# Designing a minibinder for a dioxygenase beta subunit

The target is the beta subunit of an aromatic-ring-hydroxylating dioxygenase from Variovorax.

Target sequence: MSVPECVELIYREALLLDEGRYEEWLKLFSPSGRYWVPLSKSQAEGDSQLSIADEDMNLLRLRIERLASGRAHSQQPPSSMQHVLQQPMLGEQITDVDTLVFRTAFNYSECRQDDVVVLHGHYVHRLVRLDGQWRIELKRVNLVNAASRLPMIQLFP

The binder is a helical miniprotein of 66 residues.

Starting design: SEEELMKEELREVKAILEDLLKNKNLSPEVRALAEYAIEEVEELLEDFGDMPYVRAKAKHIIDQFR

Predicted complex (target, then binder):
């Protein structure tokens, strides 16, 4: 039963982001949630590391508030985004029944006026069960070209 | 003002990153991140309206290169 619920949560995340429903997206995270876009696919989670983005719940909320305020210059007019996911697959075996790790291949596009950014890669979602609900403890976004020159990412791959 | 102090820190960070990019032995990963960070700083300087986010993001950028 847990695997279908977790798969639905990952698809729901993508839907919420595509629709700009950021408050609902934030509620998918645990209080210790982390959104991480590492510079390299091989980076270990615990190391002090260079990252394209590494945002705890406080920073992520502030970023969303700035986007909503209309004060972000790069978001006038606002960007749109779309996520296309392959079915999330249960990844590494975890002996803790309340923690599951999923891997998901994705394509992402972000468009503002005539500018289109296309990114590809896979997610690692570490999900934890808290008070009967699954929550995102880590969303890791592994980009195919992370170590190469990247276009500026305005939203949330 | 607090805003002007933060803007000056961002300009100093940008200058440090530009100087770092002069190093021909810089790894491709660090070069890509430095170029990305310079663009982020430029965007923050252009739209310096949300001090809590700007402060937190600036600190994150600075800490990555210390």
């Amino acid at each position: 039963m847990s695997v279908p619920e977790c798969v639905e949560l990952i698809y729901r995340e993508a839907l919420l982001l595509d629709e700009g429903r950021y408050e609902e997206w934030l509620k998918l995270f645990s209080p210790s949630g982390r959104y991480w876009v590492p510079l390299s696919k091989s980076q270990a989670e615990g190391d002090s590391q260079l990252s394209i983005a590494d945002e705890d719940m406080n920073l992520l909320r502030l970023r969303i508030e700035r986007l909503a305020s209309g004060r972000a210059h790069s978001q006038q007019p606002p960007s749109s985004m779309q996520h296309v996911l392959q079915q999330p697959m249960l990844g590494e075996q975890i002996t803790d029944v309340d923690t599951l790790v999923f891997r998901t291949a994705f394509n992402y596009s972000e468009c503002r006026q005539d500018d289109v950014v296309v990114l590809h890669g896979h997610y690692v979602h570490r999900l934890v069960r808290l008070d009967g609900q699954w929550r995102i403890e880590l969303k890791r976004v592994n980009l195919v070209n992370a170590a190469s020159r990247l276009p500026m990412i305005q939203l949330f791959p | 003002s607090e805003e002007e102090l933060m803007k000056e820190e961002l300009r100093e960070v940008k200058a440090i990153l530009e100087d770092l990019l002069k190093n021909k032995n810089l790894s491709p990963e660090v070069r890509a991140l430095a170029e990305y960070a310079i663009e982020e700083v430029e965007e923050l300087l252009e739209d310096f309206g949300d001090m809590p986010y700007v402060r937190a993001k600036a600190k994150h950028i600075i800490d990555q290169f210390r």

The site on the target includes a loop and strand from Q49 to E55, a helix face bearing L59, L62, R63 and R66, and loops at R71 to S74 and A147 to Q154, together with L39 and R112.

All structures and binding effects described here are computed, and none is an experimental measurement. Each step makes one or two replacements in the template, meaning the best design so far.

## Step 1: Y53A

Problem: What does Y53A, in the binder's third helix, do to the design?

Solution: It is predicted to weaken binding, and the template stays. Binder Y53 lies against target L59, L62, R63 and R66, whereas the alanine variant cannot be placed reliably. A methyl group is probably too small to cover these leucines and arginine stems.

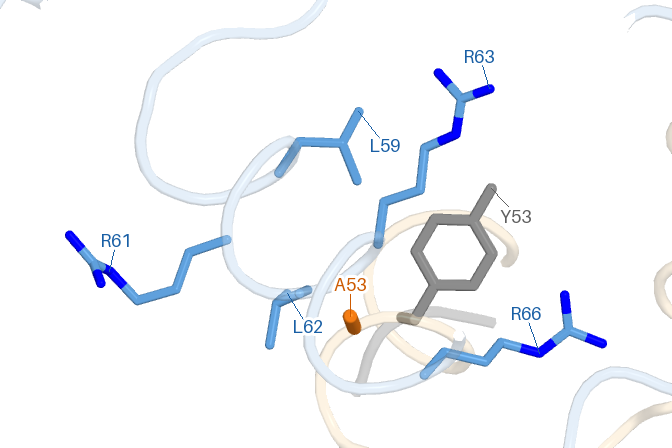
Y53A laid onto the template's pose near target L59, L62, R63 and R66, with the old side chain gray, the new one orange and target residues blue. Here and below, any dashes link polar atoms that lie close in one sampled model; a bond that most other predictions lack is treated as absent in the text.

## Step 2: E35K

Problem: Does reversing a charge in the second helix with E35K matter?

Solution: Predicted binding is about the same, so the replacement is not kept. Binder E35 only grazes target R149, and K35 finds no lasting partner, which suggests that this position is peripheral.

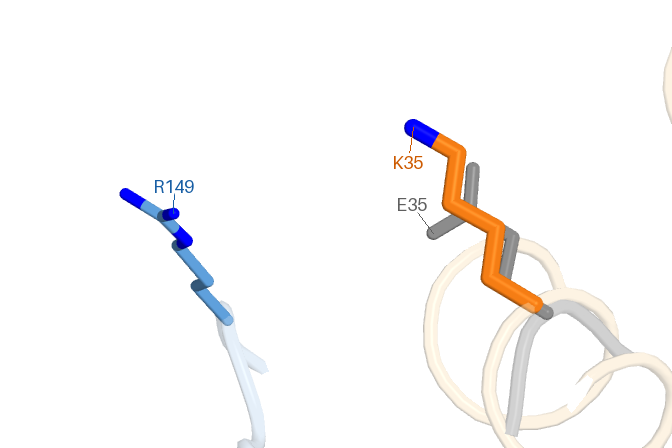
E35K beside target R149.

## Step 3: E40R and Q64E

Problem: How do E40R in the second helix and Q64E in the third fare together?

Solution: The pair is inferior by the score and is dropped. In the template, binder E40 rests on target M152, and binder Q64 hydrogen-bonds to the backbone of target S51. The variant has no dependable pose. Glutamate cannot donate a hydrogen bond as glutamine can, but either replacement could be responsible.

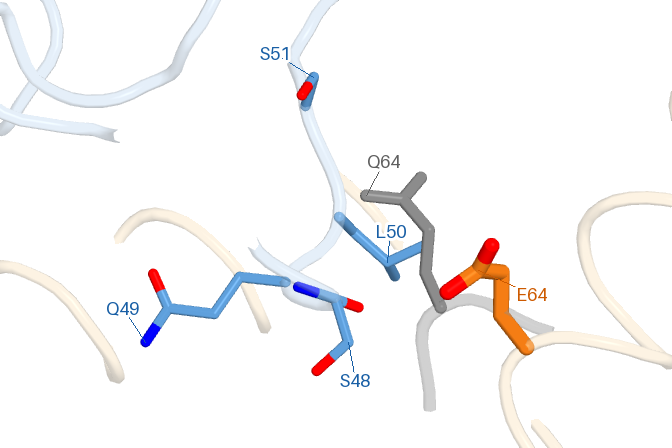
Q64E with target S48, Q49, L50 and S51.

## Step 4: H60F

Problem: What follows when H60F exchanges one ring for another in the third helix?

Solution: The modelled interface improves, and F60 enters the template. Binder H60 leans on target D54 alone, while F60 also reaches target S51 and A53. The larger, nonpolar ring seems to cover this stretch more fully.

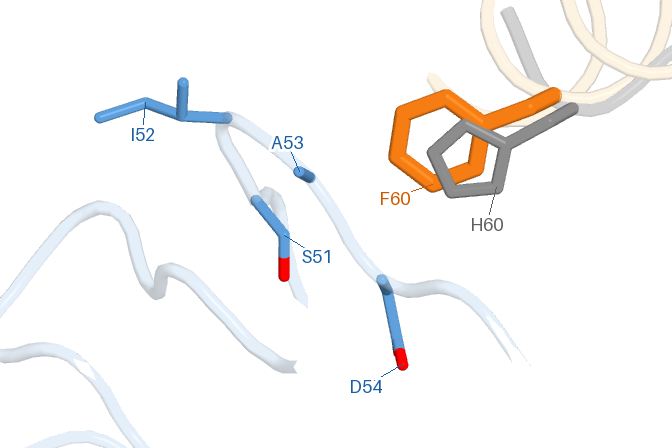
H60F with target S51, I52, A53 and D54.

## Step 5: V30K and L44F

Problem: What comes of V30K and L44F, toward opposite ends of the second helix?

Solution: Together they are predicted to boost binding, and both are carried forward. Binder K30 settles against target L50, which valine only brushed. Binder F44 meets target R66, where leucine had no stable contact. A lysine stem can pack with leucine and a ring can lie against arginine, so either may help.

Elsewhere, binder E43 gains a salt bridge to target R112, and binder D47 gains a hydrogen bond to target S74 but loses its salt bridge to target R66. Binder E29 and E39 also lose packing.

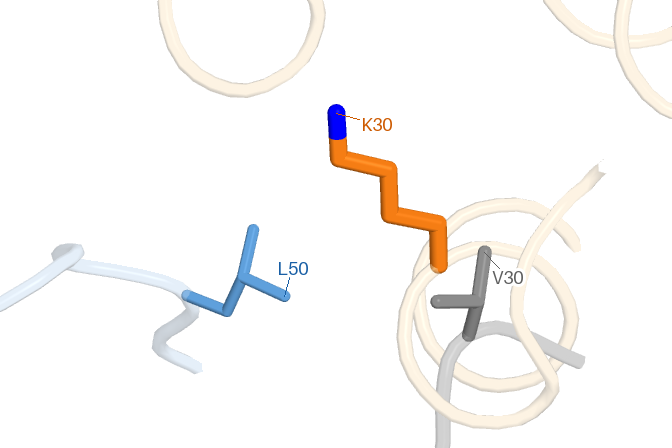
V30K beside target L50.

## Step 6: K57V

Problem: How does the design respond to K57V in the third helix?

Solution: The modelled interaction gets much weaker, so K57 stays. This binder lysine forms a salt bridge with target E55 and a hydrogen bond to the backbone of target I52. Valine's short, nonpolar side chain can make neither, which probably explains why no convincing pose emerges.

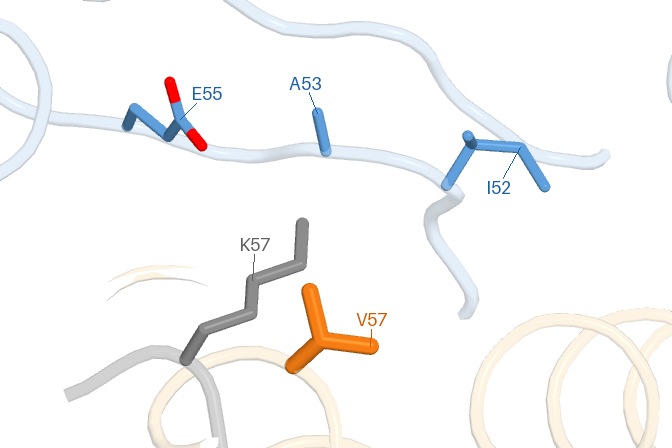
K57V laid onto the template's pose, with target I52, A53 and E55.

## Step 7: D50S and Y53N

Problem: What happens with D50S, in the loop before the third helix, plus Y53N?

Solution: The variant is far inferior by the score and is discarded. In the template, binder D50 touches target R66 and pairs with target R71, while binder Y53 covers the target helix and hydrogen-bonds to target E55. With serine and asparagine, the binder's placement becomes uncertain. Losing the ring is a plausible cause, given step 1, though the lost charge may contribute.

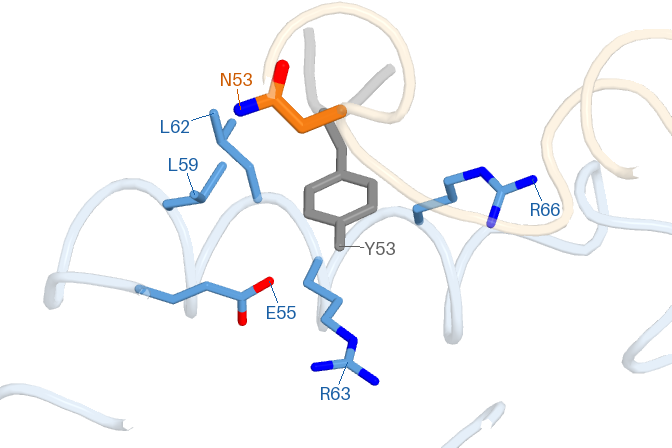
Y53N laid onto the template's pose, with target E55, L59, L62, R63 and R66.

## Step 8: P52F

Problem: What is the effect of P52F at the start of the third helix?

Solution: The design is about level by the score, and the template keeps proline. Both side chains sit against target L62, while in the variant binder D47 loses its contacts with target A72 and H73. The larger ring apparently brings no net benefit.

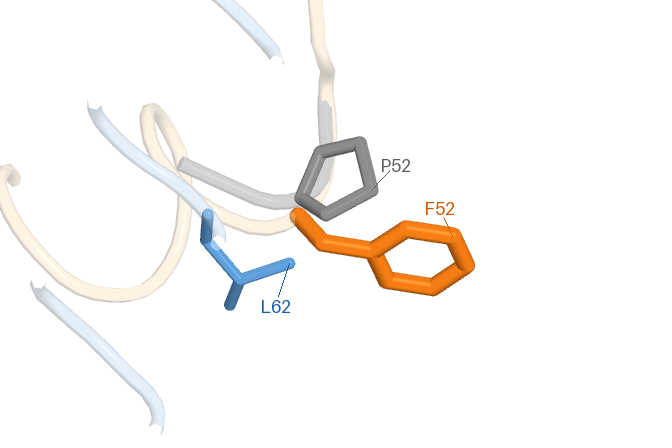
P52F beside target L62.

## Step 9: E29R and F44L

Problem: Where does E29R lead when combined with F44L, a return to leucine in the second helix?

Solution: The modelled interface deteriorates, and neither is kept. Binder position 29 only skims the target near L39 with either side chain, while binder L44 hardly reaches target R66, on which F44 rested. Binder Y53 and K57 also lose hydrogen bonds, although packing increases elsewhere. This fits a useful role for F44 without isolating it.

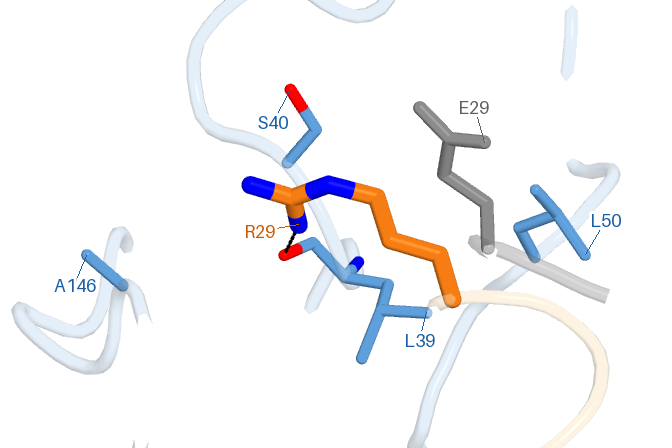
E29R with target L39, S40, L50 and A146.

## Step 10: K22E and F60H

Problem: What results from K22E in the first helix together with F60H in the third?

Solution: The pair is predicted to diminish binding, leaving the template unchanged. Binder position 22 has no persistent target contact either way. Binder H60 just brushes target D54, giving up the ring's packing across target S51, A53 and D54, and binder E43 loses its bridge to target R112. In light of step 4, F60H is the likelier cause.

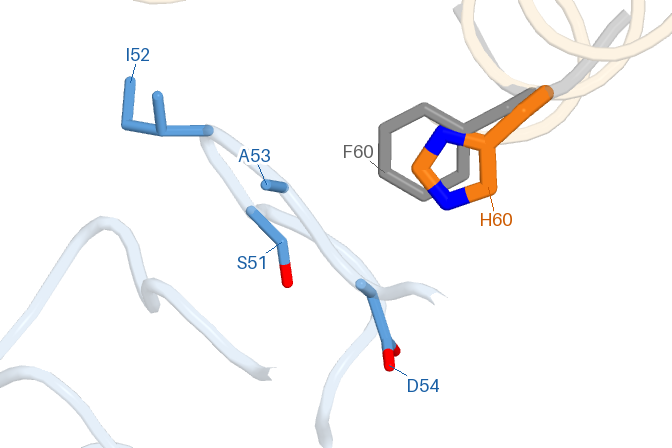
F60H with target S51, I52, A53 and D54.

## Step 11: E39M and V54I

Problem: How do E39M in the second helix and V54I in the third affect the design?

Solution: They are predicted to strengthen binding, and both join the template. Binder M39 packs against target M152, which glutamate scarcely reached, whereas binder I54 touches target R66 less than valine did. Binder E43 and E46 gain packing on target M152 and H73, respectively. Binder D47 recovers its salt bridge with target R66 but sheds other contacts. Pairing two nonpolar methionines is a reasonable explanation, although neither replacement is tested alone.

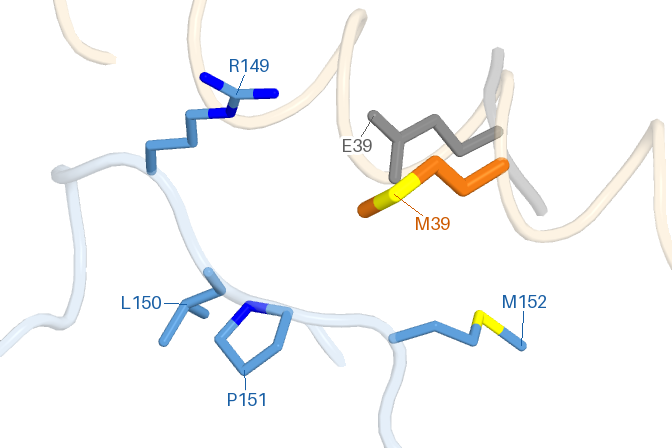
E39M with target R149, L150, P151 and M152.

## Step 12: Y36R and E46K

Problem: What do two positive side chains, from Y36R and E46K, do on the second helix?

Solution: The modelled interaction gets weaker, and the pair is set aside. Binder Y36 nestles among target I52, L150 and M152 and hydrogen-bonds to the backbone of target I153. Arginine touches target I52 and I153 and bonds to the backbone of target P151, leaving L150 and M152. Binder position 46 contacts target H73 either way. The lost nonpolar packing may be the cost, but the charge reversal cannot be excluded.

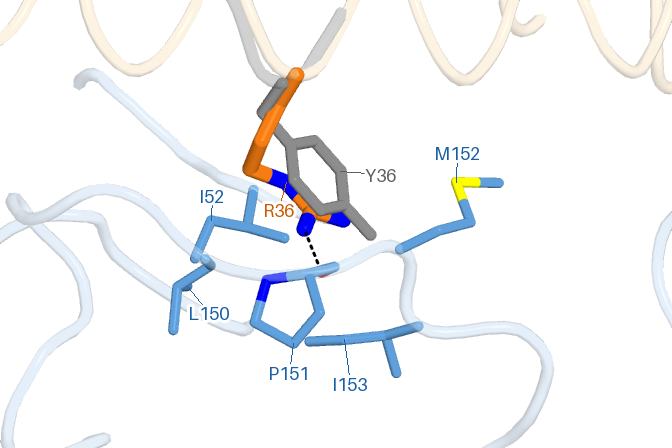
Y36R with target I52, L150, P151, M152 and I153.

## Step 13: E29M and K30W

Problem: What happens when E29M and K30W make the start of the second helix more hydrophobic?

Solution: By the score the variant is inferior, so the template stands. Binder M29 packs against target L39 and L50, which glutamate only grazed, and binder W30 takes over lysine's contact with target L50. Farther away, binder E46 and F48 lose their hold on target H73 and R71, respectively, while binder L33 and D47 gain contacts. The local contacts do not explain the result, though the distant losses might.

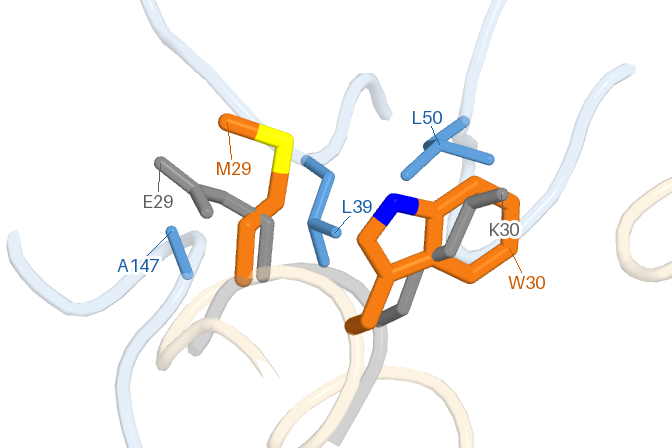
E29M and K30W with target L39, L50 and A147.

## Step 14: Y36K and F44G

Problem: How does the design fare with Y36K and F44G, both in the second helix?

Solution: The modelled interface deteriorates sharply, and both are rejected. Binder Y36 no longer offers its ring to target I52, L150 and M152, nor binder F44 to target R66, and no reliable pose is found. Glycine may also destabilize the helix.

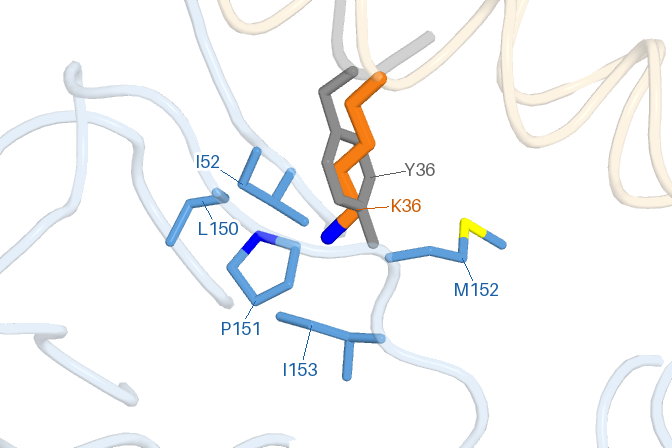
Y36K laid onto the template's pose, with target I52 and L150 to I153.

## Step 15: Y36E and F44G

Problem: What if F44G is paired with the opposite charge, Y36E?

Solution: This too is predicted to weaken binding greatly relative to the template, which is retained. The same two rings are removed, and the pose is again unresolved. Since either charge gives this result, the missing rings or a floppier helix probably matter more than the sign.

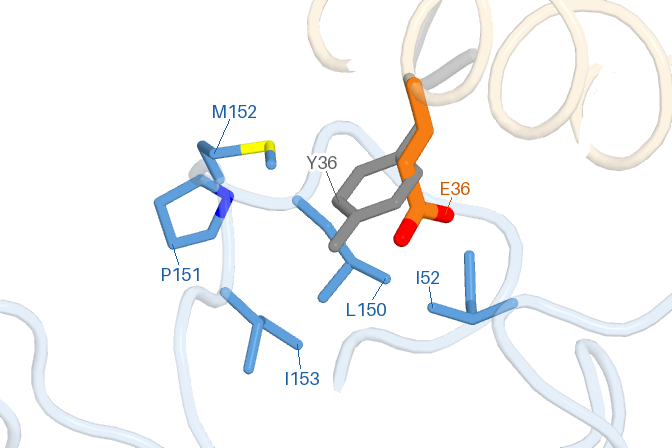
Y36E laid onto the template's pose, with target I52 and L150 to I153.

## Step 16: Y36K

Problem: What does Y36K do on its own?

Solution: Even alone it is predicted to diminish binding greatly, and tyrosine stays. Binder K36 still touches target I52 and L150, but lacks tyrosine's packing on target M152 and its bond to the backbone of target I153. Binder E46 and F48 lose contacts too. Lysine's stem seems a poor substitute for the ring and its hydroxyl. A pose survives here, unlike in step 14, suggesting that F44 helps hold the binder in place.

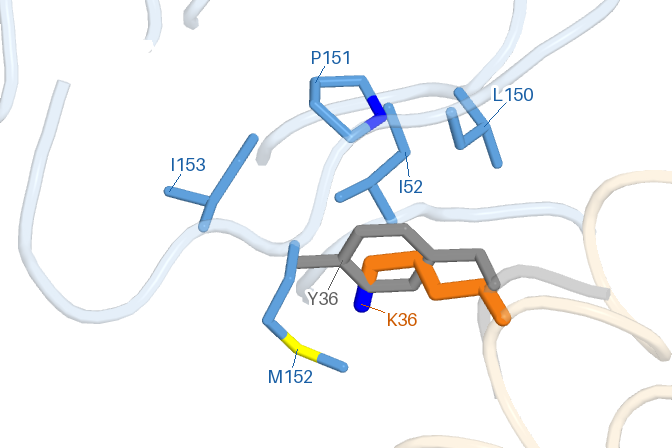
Y36K with target I52, L150, P151, M152 and I153.

## The final design

The best design is the template from step 11, carrying V30K, E39M, L44F, V54I and H60F. It is far superior to the start by the score, and its interface is predicted with confidence.

Final sequence: SEEELMKEELREVKAILEDLLKNKNLSPEKRALAEYAIMEVEEFLEDFGDMPYIRAKAKFIIDQFR

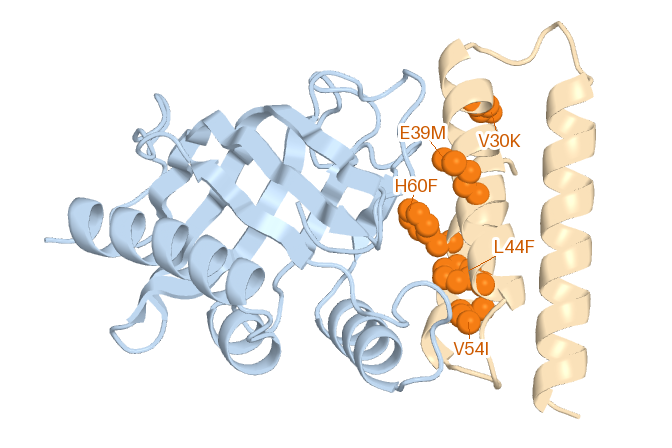
The final complex, with the target pale blue, the binder pale orange and side chains that differ from the start as orange spheres.

## What this target wants from a binder

The predictions favor aromatic rings at three binder positions. Y36 sits among target I52, L150 and M152 and bonds to the target backbone, Y53 covers the target helix from L59 to R66, and F60 lies over target S51, A53 and D54. They also favor the long, positive K57 on the binder, which reaches target E55 and the backbone of target I52. Single replacements support all four choices.

Support for binder F44 against target R66, binder M39 against target M152 and binder K30 against target L50 is less direct, since it comes from paired replacements. In the final model, the acidic binder residues E43 and D47 add salt bridges to target R112 and R66, respectively.

The predictions argue against a charged side chain at binder position 36, a small one at 53, valine at 57 and histidine at 60. Extra hydrophobic bulk is not enough in itself: it makes little difference at binder position 52 and is disfavored in the pair tried at 29 and 30.